# Fitting a nanobody to the helices of a CdvA-like protein

A phenylalanine on a helix, flanked by leucine, isoleucine and methionine, marked the middle of this binding site. The target was a CdvA-like coiled-coil domain-containing protein from a Candidatus Bathyarchaeota archaeon, and the binder was a 121-residue nanobody. Structures and outcomes alike came from computer prediction, not from an assay.

Target sequence: MSSWKQTFETVSQELEMANRKKQALEDLLAKNRMSRPTYEHLLRGLEEEINRLKTHQKSLAKNMTERVKELQRQISLIEMFLTSLELHRIGQEVDEETYTHQRDILTNGLEASKIELKQIENALDKISK

Starting nanobody: QVQLVESGGGLVQAGGSLRLSCTASGYTSGIFIMAWYRQAPGKERELVAAIDILPGPLYADSVKGRFTISRDNTKNTVSLQMDSLKPEDTAVYYCNAIDLKLRKRSFSSFWGQGTQVTVSS

Predicted structure:
């Protein structure tokens, strides 16, 4: 499940590291510990890496958005079945053992789906800024 | 790990009937809910009908009374009987299976390739 989560964390960490390397290059130039031509050569390589990572992040965000739609469909469907189950219980059309078993299955799956939805929405917010 | 194959689509005149079938294969023991969705050009995919292990299938308001979903657990097959078809029922119909992985406390969703239903006036 959550292949988006591991990829999101990896890309985020690699972007953070690339930005830290970029800052280190700026510091070395400012301290006269690196020539401007060397700085510009190395900076160009880092900027290419950052651009590749940002492109990867955009592709990931697209996949994550599709996963959000899928989770929303699943949540809606499970909620409808939970409502139907409660109505059947009120109408005494299902015994208590069956009701409890089905309610537990549906609520466990609903909880897991809502947790992933919240997590992916938070991650998407971080990508947008 | 679960494969879904739809069949039964085609061209039919308004007022006619079609029966869609969807068979699940692979590791099917965890499938809990099976559903039909449809998508017309330029529209979002929408639920048509769904059925779980217990009685009490669900239907979209637009098809209630005209469509009937049924499930044969011995063949891992869900069917959608579509009667009194209207031009607005024209869409690609997709089978969906929701597998509950209790060990992981999550649902996995599987989709078929879709089957075209075209209702002419």
């Amino acid at each position: 499940m959550s292949s988006w989560k591991q990829t999101f964390e990896t890309v985020s960490q690699e972007l953070e590291m690339a930005n830290r390397k970029k800052q280190a290059l700026e510091d070395l130039l400012a301290k006269n510990r690196m020539s401007r031509p060397t700085y510009e050569h190395l900076l160009r390589g880092l900027e290419e890496e950052i651009n590749r990572l940002k492109t990867h992040q955009k592709s990931l965000a697209k996949n994550m958005t599709e996963r959000v739609k899928e989770l929303q469909r699943q949540i809606s469907l499970i909620e409808m079945f939970l409502t139907s189950l409660e109505l059947h219980r009120i109408g005494q059309e299902v015994d208590e053992e069956t009701y409890t078993h089905q309610r537990d299955i549906l609520t466990n799956g609903l909880e897991a789906s809502k947790i992933e939805l919240k997590q992916i929405e938070n991650a998407l917010d971080k990508i947008s800024k | 790990q679960v494969q879904l194959v739809e069949s039964g689509g085609g061209l039919v005149q308004a007022g006619g009937s079609l029966r869609l079938s969807c068979t699940a294969s692979g590791y099917t023991s965890g499938i809990f809910i099976m559903a039909w969705y449809r998508q017309a050009p330029g529209k979002e995919r929408e639920l048509v009908a769904a059925i779980d292990i217990l009685p009490g299938p669900l239907y979209a308001d637009s098809v209630k009374g005209r469509f009937t979903i049924s499930r044969d657990n011995t063949k891992n097959t869900v069917s959608l009987q579509m009667d009194s078809l209207k031009p607005e029922d024209t869409a690609v119909y997709y089978c969906n299976a929701i597998d509950l992985k209790l060990r992981k406390r999550s649902f996995s969703s599987f989709w078929g390739q879709g089957t075209q239903v075209t209702v002419s006036s």

Numbering is sequential along each chain, not an antibody scheme. All mutations were in the nanobody, and each trial began from the best design so far, called the template.

## Trial 1: F32Q/L54M/L58D/S109K

Binder F32 lay against target Q102, I105 and L106, L54 against target Q102, and L58 against target M80 and F81. S109 hydrogen-bonded to target E70. Predicted affinity fell sharply, and no reliable complex emerged. Aspartate beside a hydrophobic patch may have been costly, but the mutations were not separated.

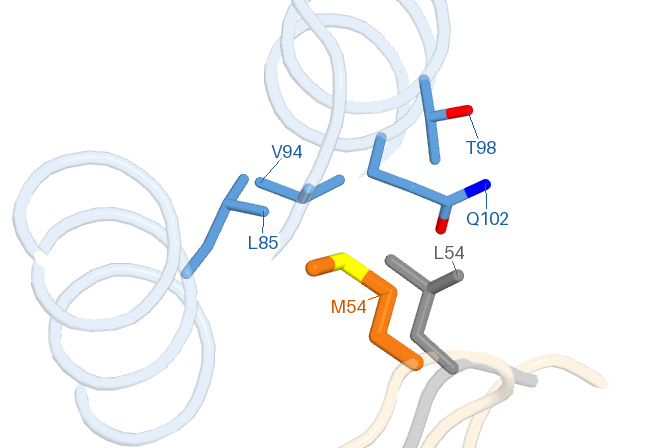
L54M, with the old side chain gray, the new one orange, and target L85, V94, T98 and Q102 blue. Throughout, dashed lines are the polar contacts of just the one model drawn; the description keeps to bonds found in a majority of the models.

## Trial 2: I33V/A50V/L100I/F107L

Binder I33 and A50 shared target F81, L100 touched target I105, and F107 met target Q74, I78 and G109. The set was predicted to impair binding severely. The nanobody could not be placed reliably, suggesting that shape mattered even among hydrophobic residues.

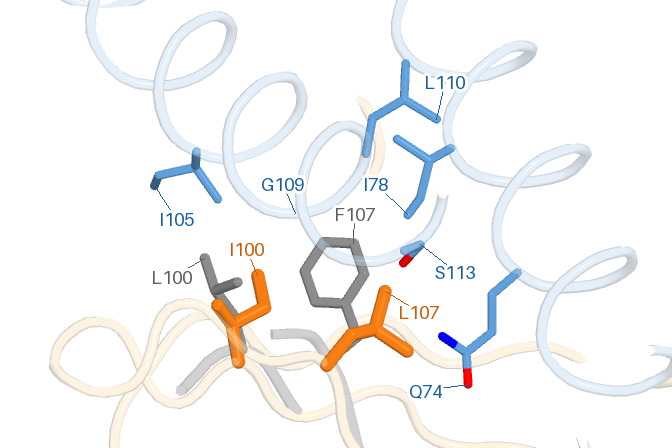
F107L/L100I laid onto the template's pose, near target Q74, I78, I105 and G109.

## Trial 3: F32S/I33V/P55W/S109G

Binder F32 and I33 covered target I105 and F81 respectively, P55 grazed target H88, and S109 bonded to target E70. The modelled interaction got much weaker. With no dependable pose, lost CDR1 packing and crowding by tryptophan remained guesses.

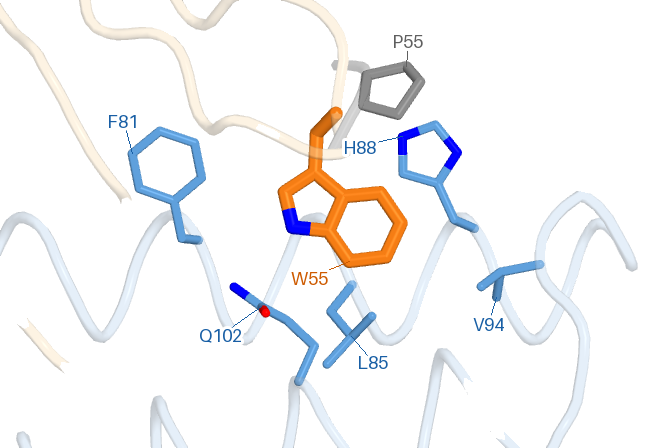
P55W with target F81, L85, H88, V94 and Q102.

## Trial 4: L100A/K104G

In CDR3, L100 rested on target I105, while K104 had no stable partner. Predicted affinity rose, and both mutations entered the template.

A100 only brushed target I105, and G104 target A112, but binder S106 gained hydrogen bonds to target E116 and the A112 backbone. Smaller residues may have let the loop settle better, outweighing contacts lost at target Q102 and E70.

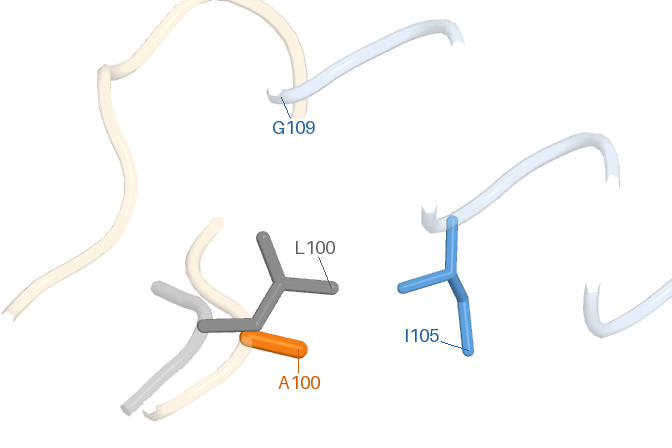
L100A beside target I105 and G109.

## Trial 5: I33F/L58F/S106Q/F107N

Binder I33 and L58 contacted target F81, S106 held its new hydrogen bonds, and F107 covered target I78, L106 and G109. The combination was predicted to be very harmful. No trustworthy pose remained, perhaps because polar asparagine replaced a ring on a nonpolar surface.

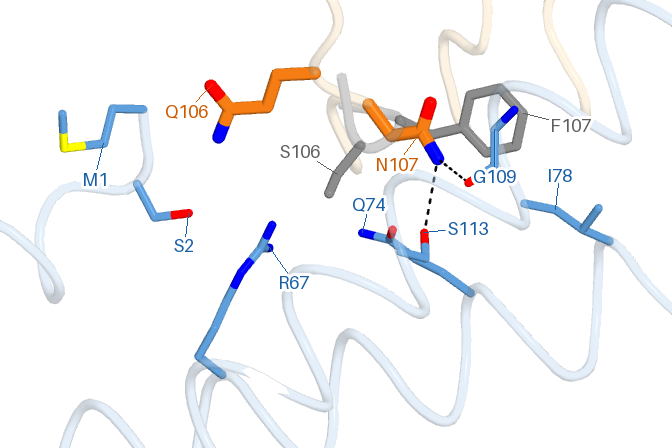
F107N/S106Q with target R67, Q74, I78 and G109.

## Trial 6: A50L/I53L/I98V/F107T

In CDR2, A50 sat against target L77 and F81, and I53 against target Q102. In CDR3, I98 skimmed target L77 and I78, and F107 covered the target's I78 patch. Predicted affinity was far lower, and the binding geometry became uncertain. Crowding at position 50 and lost bulk at 107 were both plausible causes.

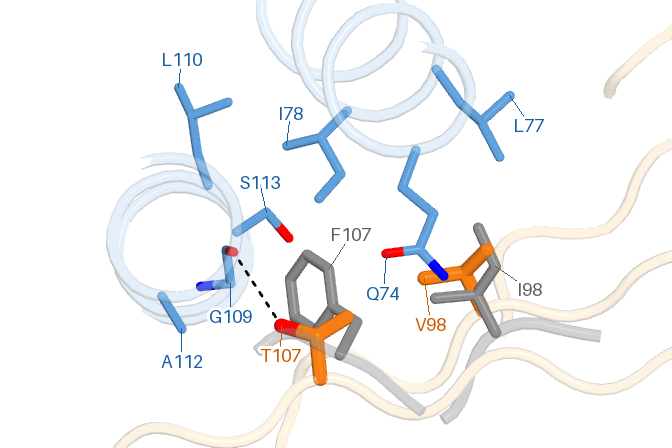
F107T/I98V near target Q74, L77, I78 and G109.

## Trial 7: L58F/F107K

Binder L58 bridged target M80 and F81, while F107 lay on target I78, L106 and G109. The modelled interaction got weaker. F58 retained only target M80, and K107 found no lasting contact. A charged side chain probably suited this surface poorly, though either mutation could have contributed.

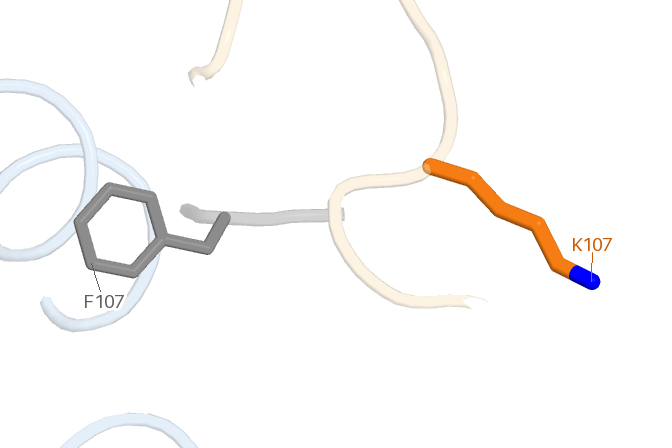
F107K, with the old binder laid onto the new pose and no target residue close enough to draw.

## Trial 8: S108Y

CDR3 residue S108 made glancing contact with target Q74. The mutation was predicted to be harmless, but was not kept. Tyrosine only grazed target M1 and Q74, so its ring apparently added little interface.

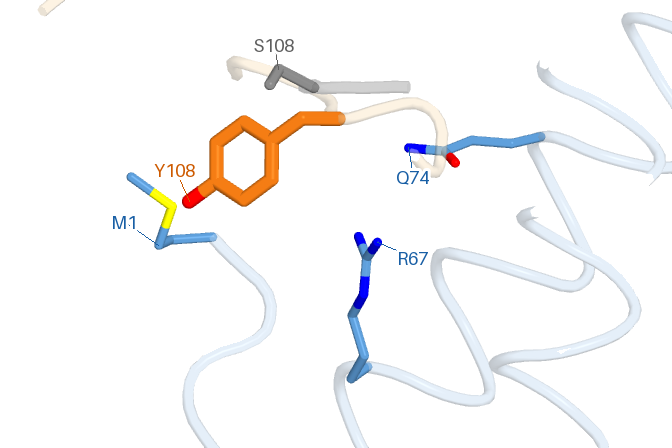
S108Y with target M1, R67 and Q74.

## Trial 9: F32Q

CDR1 residue F32 leaned on target I78, I105 and L106. Glutamine was predicted to improve binding and joined the template.

Q32 kept the contact with target I105 and hydrogen-bonded to target Q102, so an amide seemed to suit this partly polar spot. Binder R103 and G104 also gained backbone hydrogen bonds to target N108 and G109, while S106 lost its bonds. Trial 1 had included this same mutation, showing how a combination can hide a useful change.

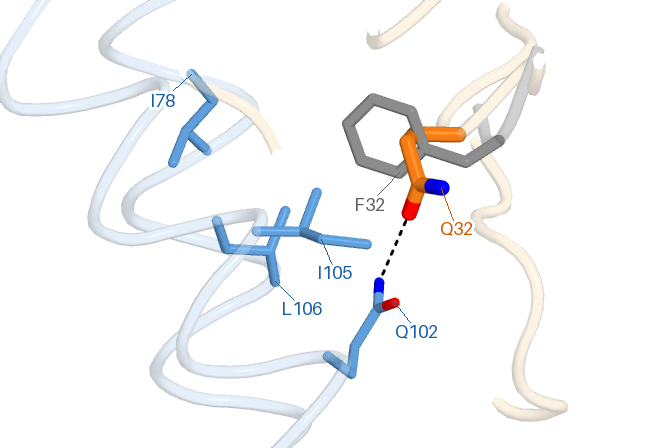
F32Q among target I78, Q102, I105 and L106.

## Trial 10: N96D

N96, at the base of CDR3, lightly touched target E70 and L77. Predicted affinity fell. D96 had no stable contact, and the backbone bonds to target N108 and G109 disappeared. Repulsion from target E70 was a likely contributor.

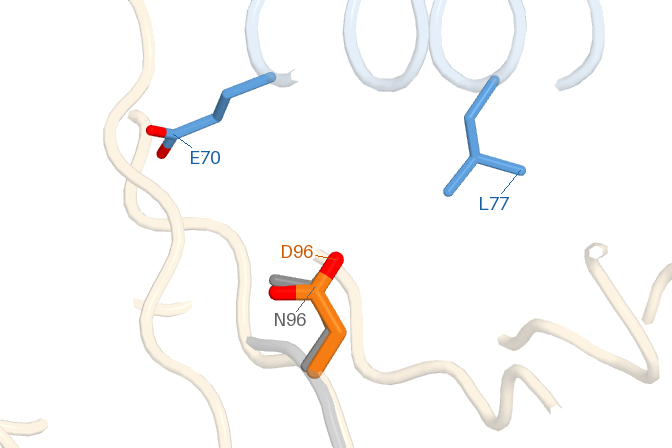
N96D near target E70 and L77.

## Trial 11: P57T/L58V/I98L/S108Y

Binder P57 and S108 lacked steady partners, L58 met target M80 and F81, and I98 skimmed target Q74 and L77. Predicted affinity was higher, and all four were carried forward.

L98 now pressed against target Q74 and L77, V58 preserved leucine's contacts, and T57 brushed target F81. Y108 stayed free, while framework Y37 and L47 gained contact with target L77 and M80 respectively. Better packing along this helix probably helped, but no single mutation could be credited.

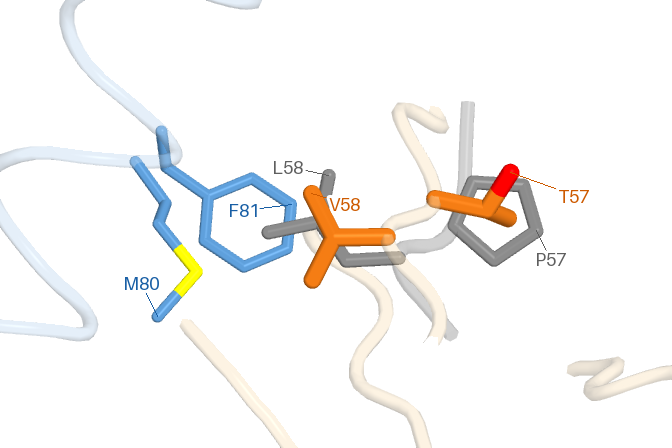
L58V/P57T beside target M80 and F81.

## Trial 12: R105G/S106R

Binder R105 rested on target N108, and S106 had no regular partner. Predicted affinity was about the same, so the template stayed. G105 made a backbone hydrogen bond with target G109, and R106 a salt bridge with target E116. The nearby positive charge of target R67, and bonds lost by binder R103, may have offset these gains.

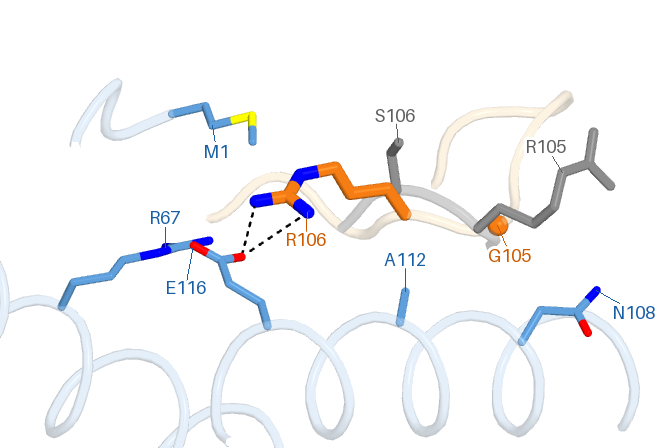
R105G/S106R with target M1, R67, N108 and E116.

## Trial 13: I53S

CDR2 residue I53 contacted target Q102. The modelled interaction was essentially unchanged, and serine was not adopted. S53 lost that contact, suggesting it had contributed little.

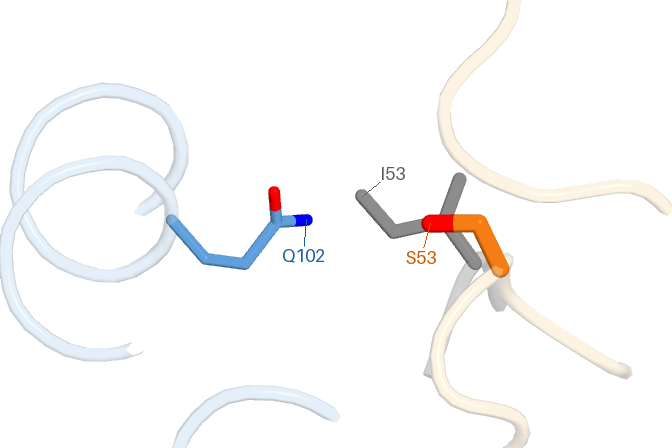
I53S near target Q102.

## Trial 14: I51L/P55S/G56M/S109G

Binder I51, P55 and G56 skirted the target's F81 to H88 stretch, and S109 bonded to target E70. Predicted affinity held roughly steady, leaving the template unchanged. M56 spread across target F81, S84, L85 and H88, while G109 gave up the hydrogen bond. Gain and loss may have cancelled.

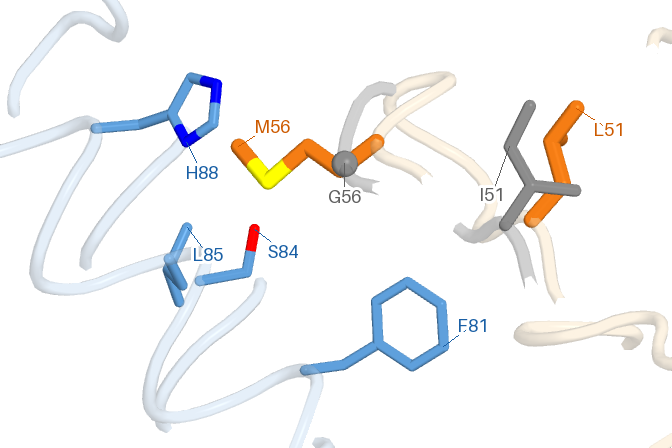
G56M/I51L with target F81, S84, L85 and H88.

## Trial 15: D52T/L54N/L98P/S109R

Binder D52 touched target F81, L54 met target L85 and H88, L98 met target Q74 and L77, and S109 bonded to target E70. Predicted affinity fell steeply, with no credible pose to inspect. Proline may have distorted CDR3, and asparagine may have cost hydrophobic contact.

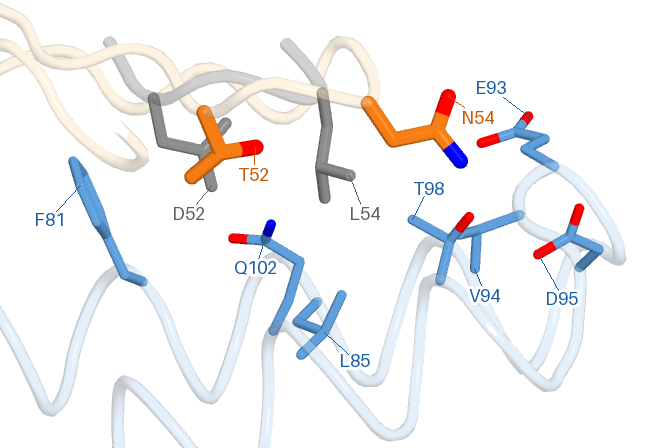
L54N/D52T near target F81, L85, T98 and Q102.

## Trial 16: G56S/F107I

Binder G56 grazed target F81, S84 and H88, while F107 covered target I78, I105 and G109. The pair was predicted to be harmless and was not retained. S56 hydrogen-bonded to target S84, and I107 preserved the ring's contacts while adding target L106. Aromaticity thus seemed dispensable at 107, at least alongside G56S.

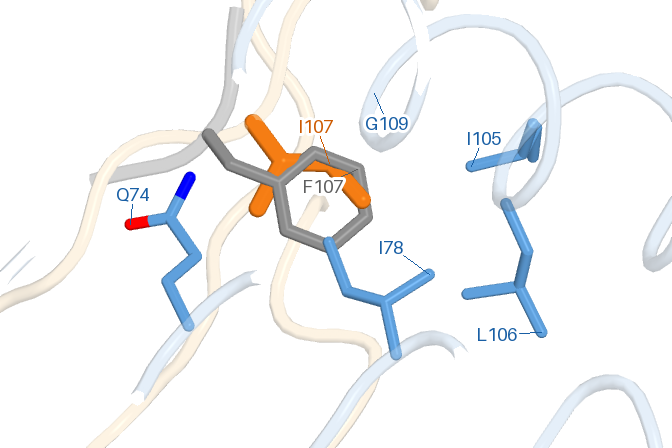
F107I among target Q74, I78, I105, L106 and G109.

## The resulting design and what the predictions favored

The best design came from trial 11 and carried F32Q/P57T/L58V/I98L/L100A/K104G/S108Y. Its predicted affinity was far higher than the starting nanobody's, and its interface was modelled with confidence.

Final nanobody: QVQLVESGGGLVQAGGSLRLSCTASGYTSGIQIMAWYRQAPGKERELVAAIDILPGTVYADSVKGRFTISRDNTKNTVSLQMDSLKPEDTAVYYCNALDAKLRGRSFYSFWGQGTQVTVSS

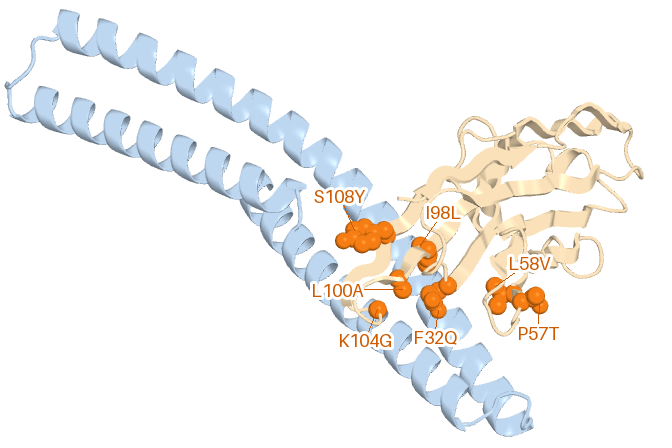
The final complex, with the target pale blue, the binder pale orange and side chains that differ from the start as orange spheres.

The predictions favored compact hydrophobic coverage of target L77, M80 and F81, supplied by binder I33, L47, A50, V58 and L98. They also favored a sizeable nonpolar residue at binder 107, over target I78 and G109. Around that core, glutamine suited position 32, and the small pair A100 and G104 suited CDR3. Binder S109 and W111 hydrogen-bonded to target E70, while binder E44 and R103 formed salt bridges with target K69 and D104.

The clearest thing to avoid was aspartate at binder 96, near target E70. Polar residues at 107, extra bulk at 50 and positive charge at 109 appeared only in combinations predicted to be harmful, making them suspects rather than established causes. Added contacts often brought no predicted gain when others were lost in exchange.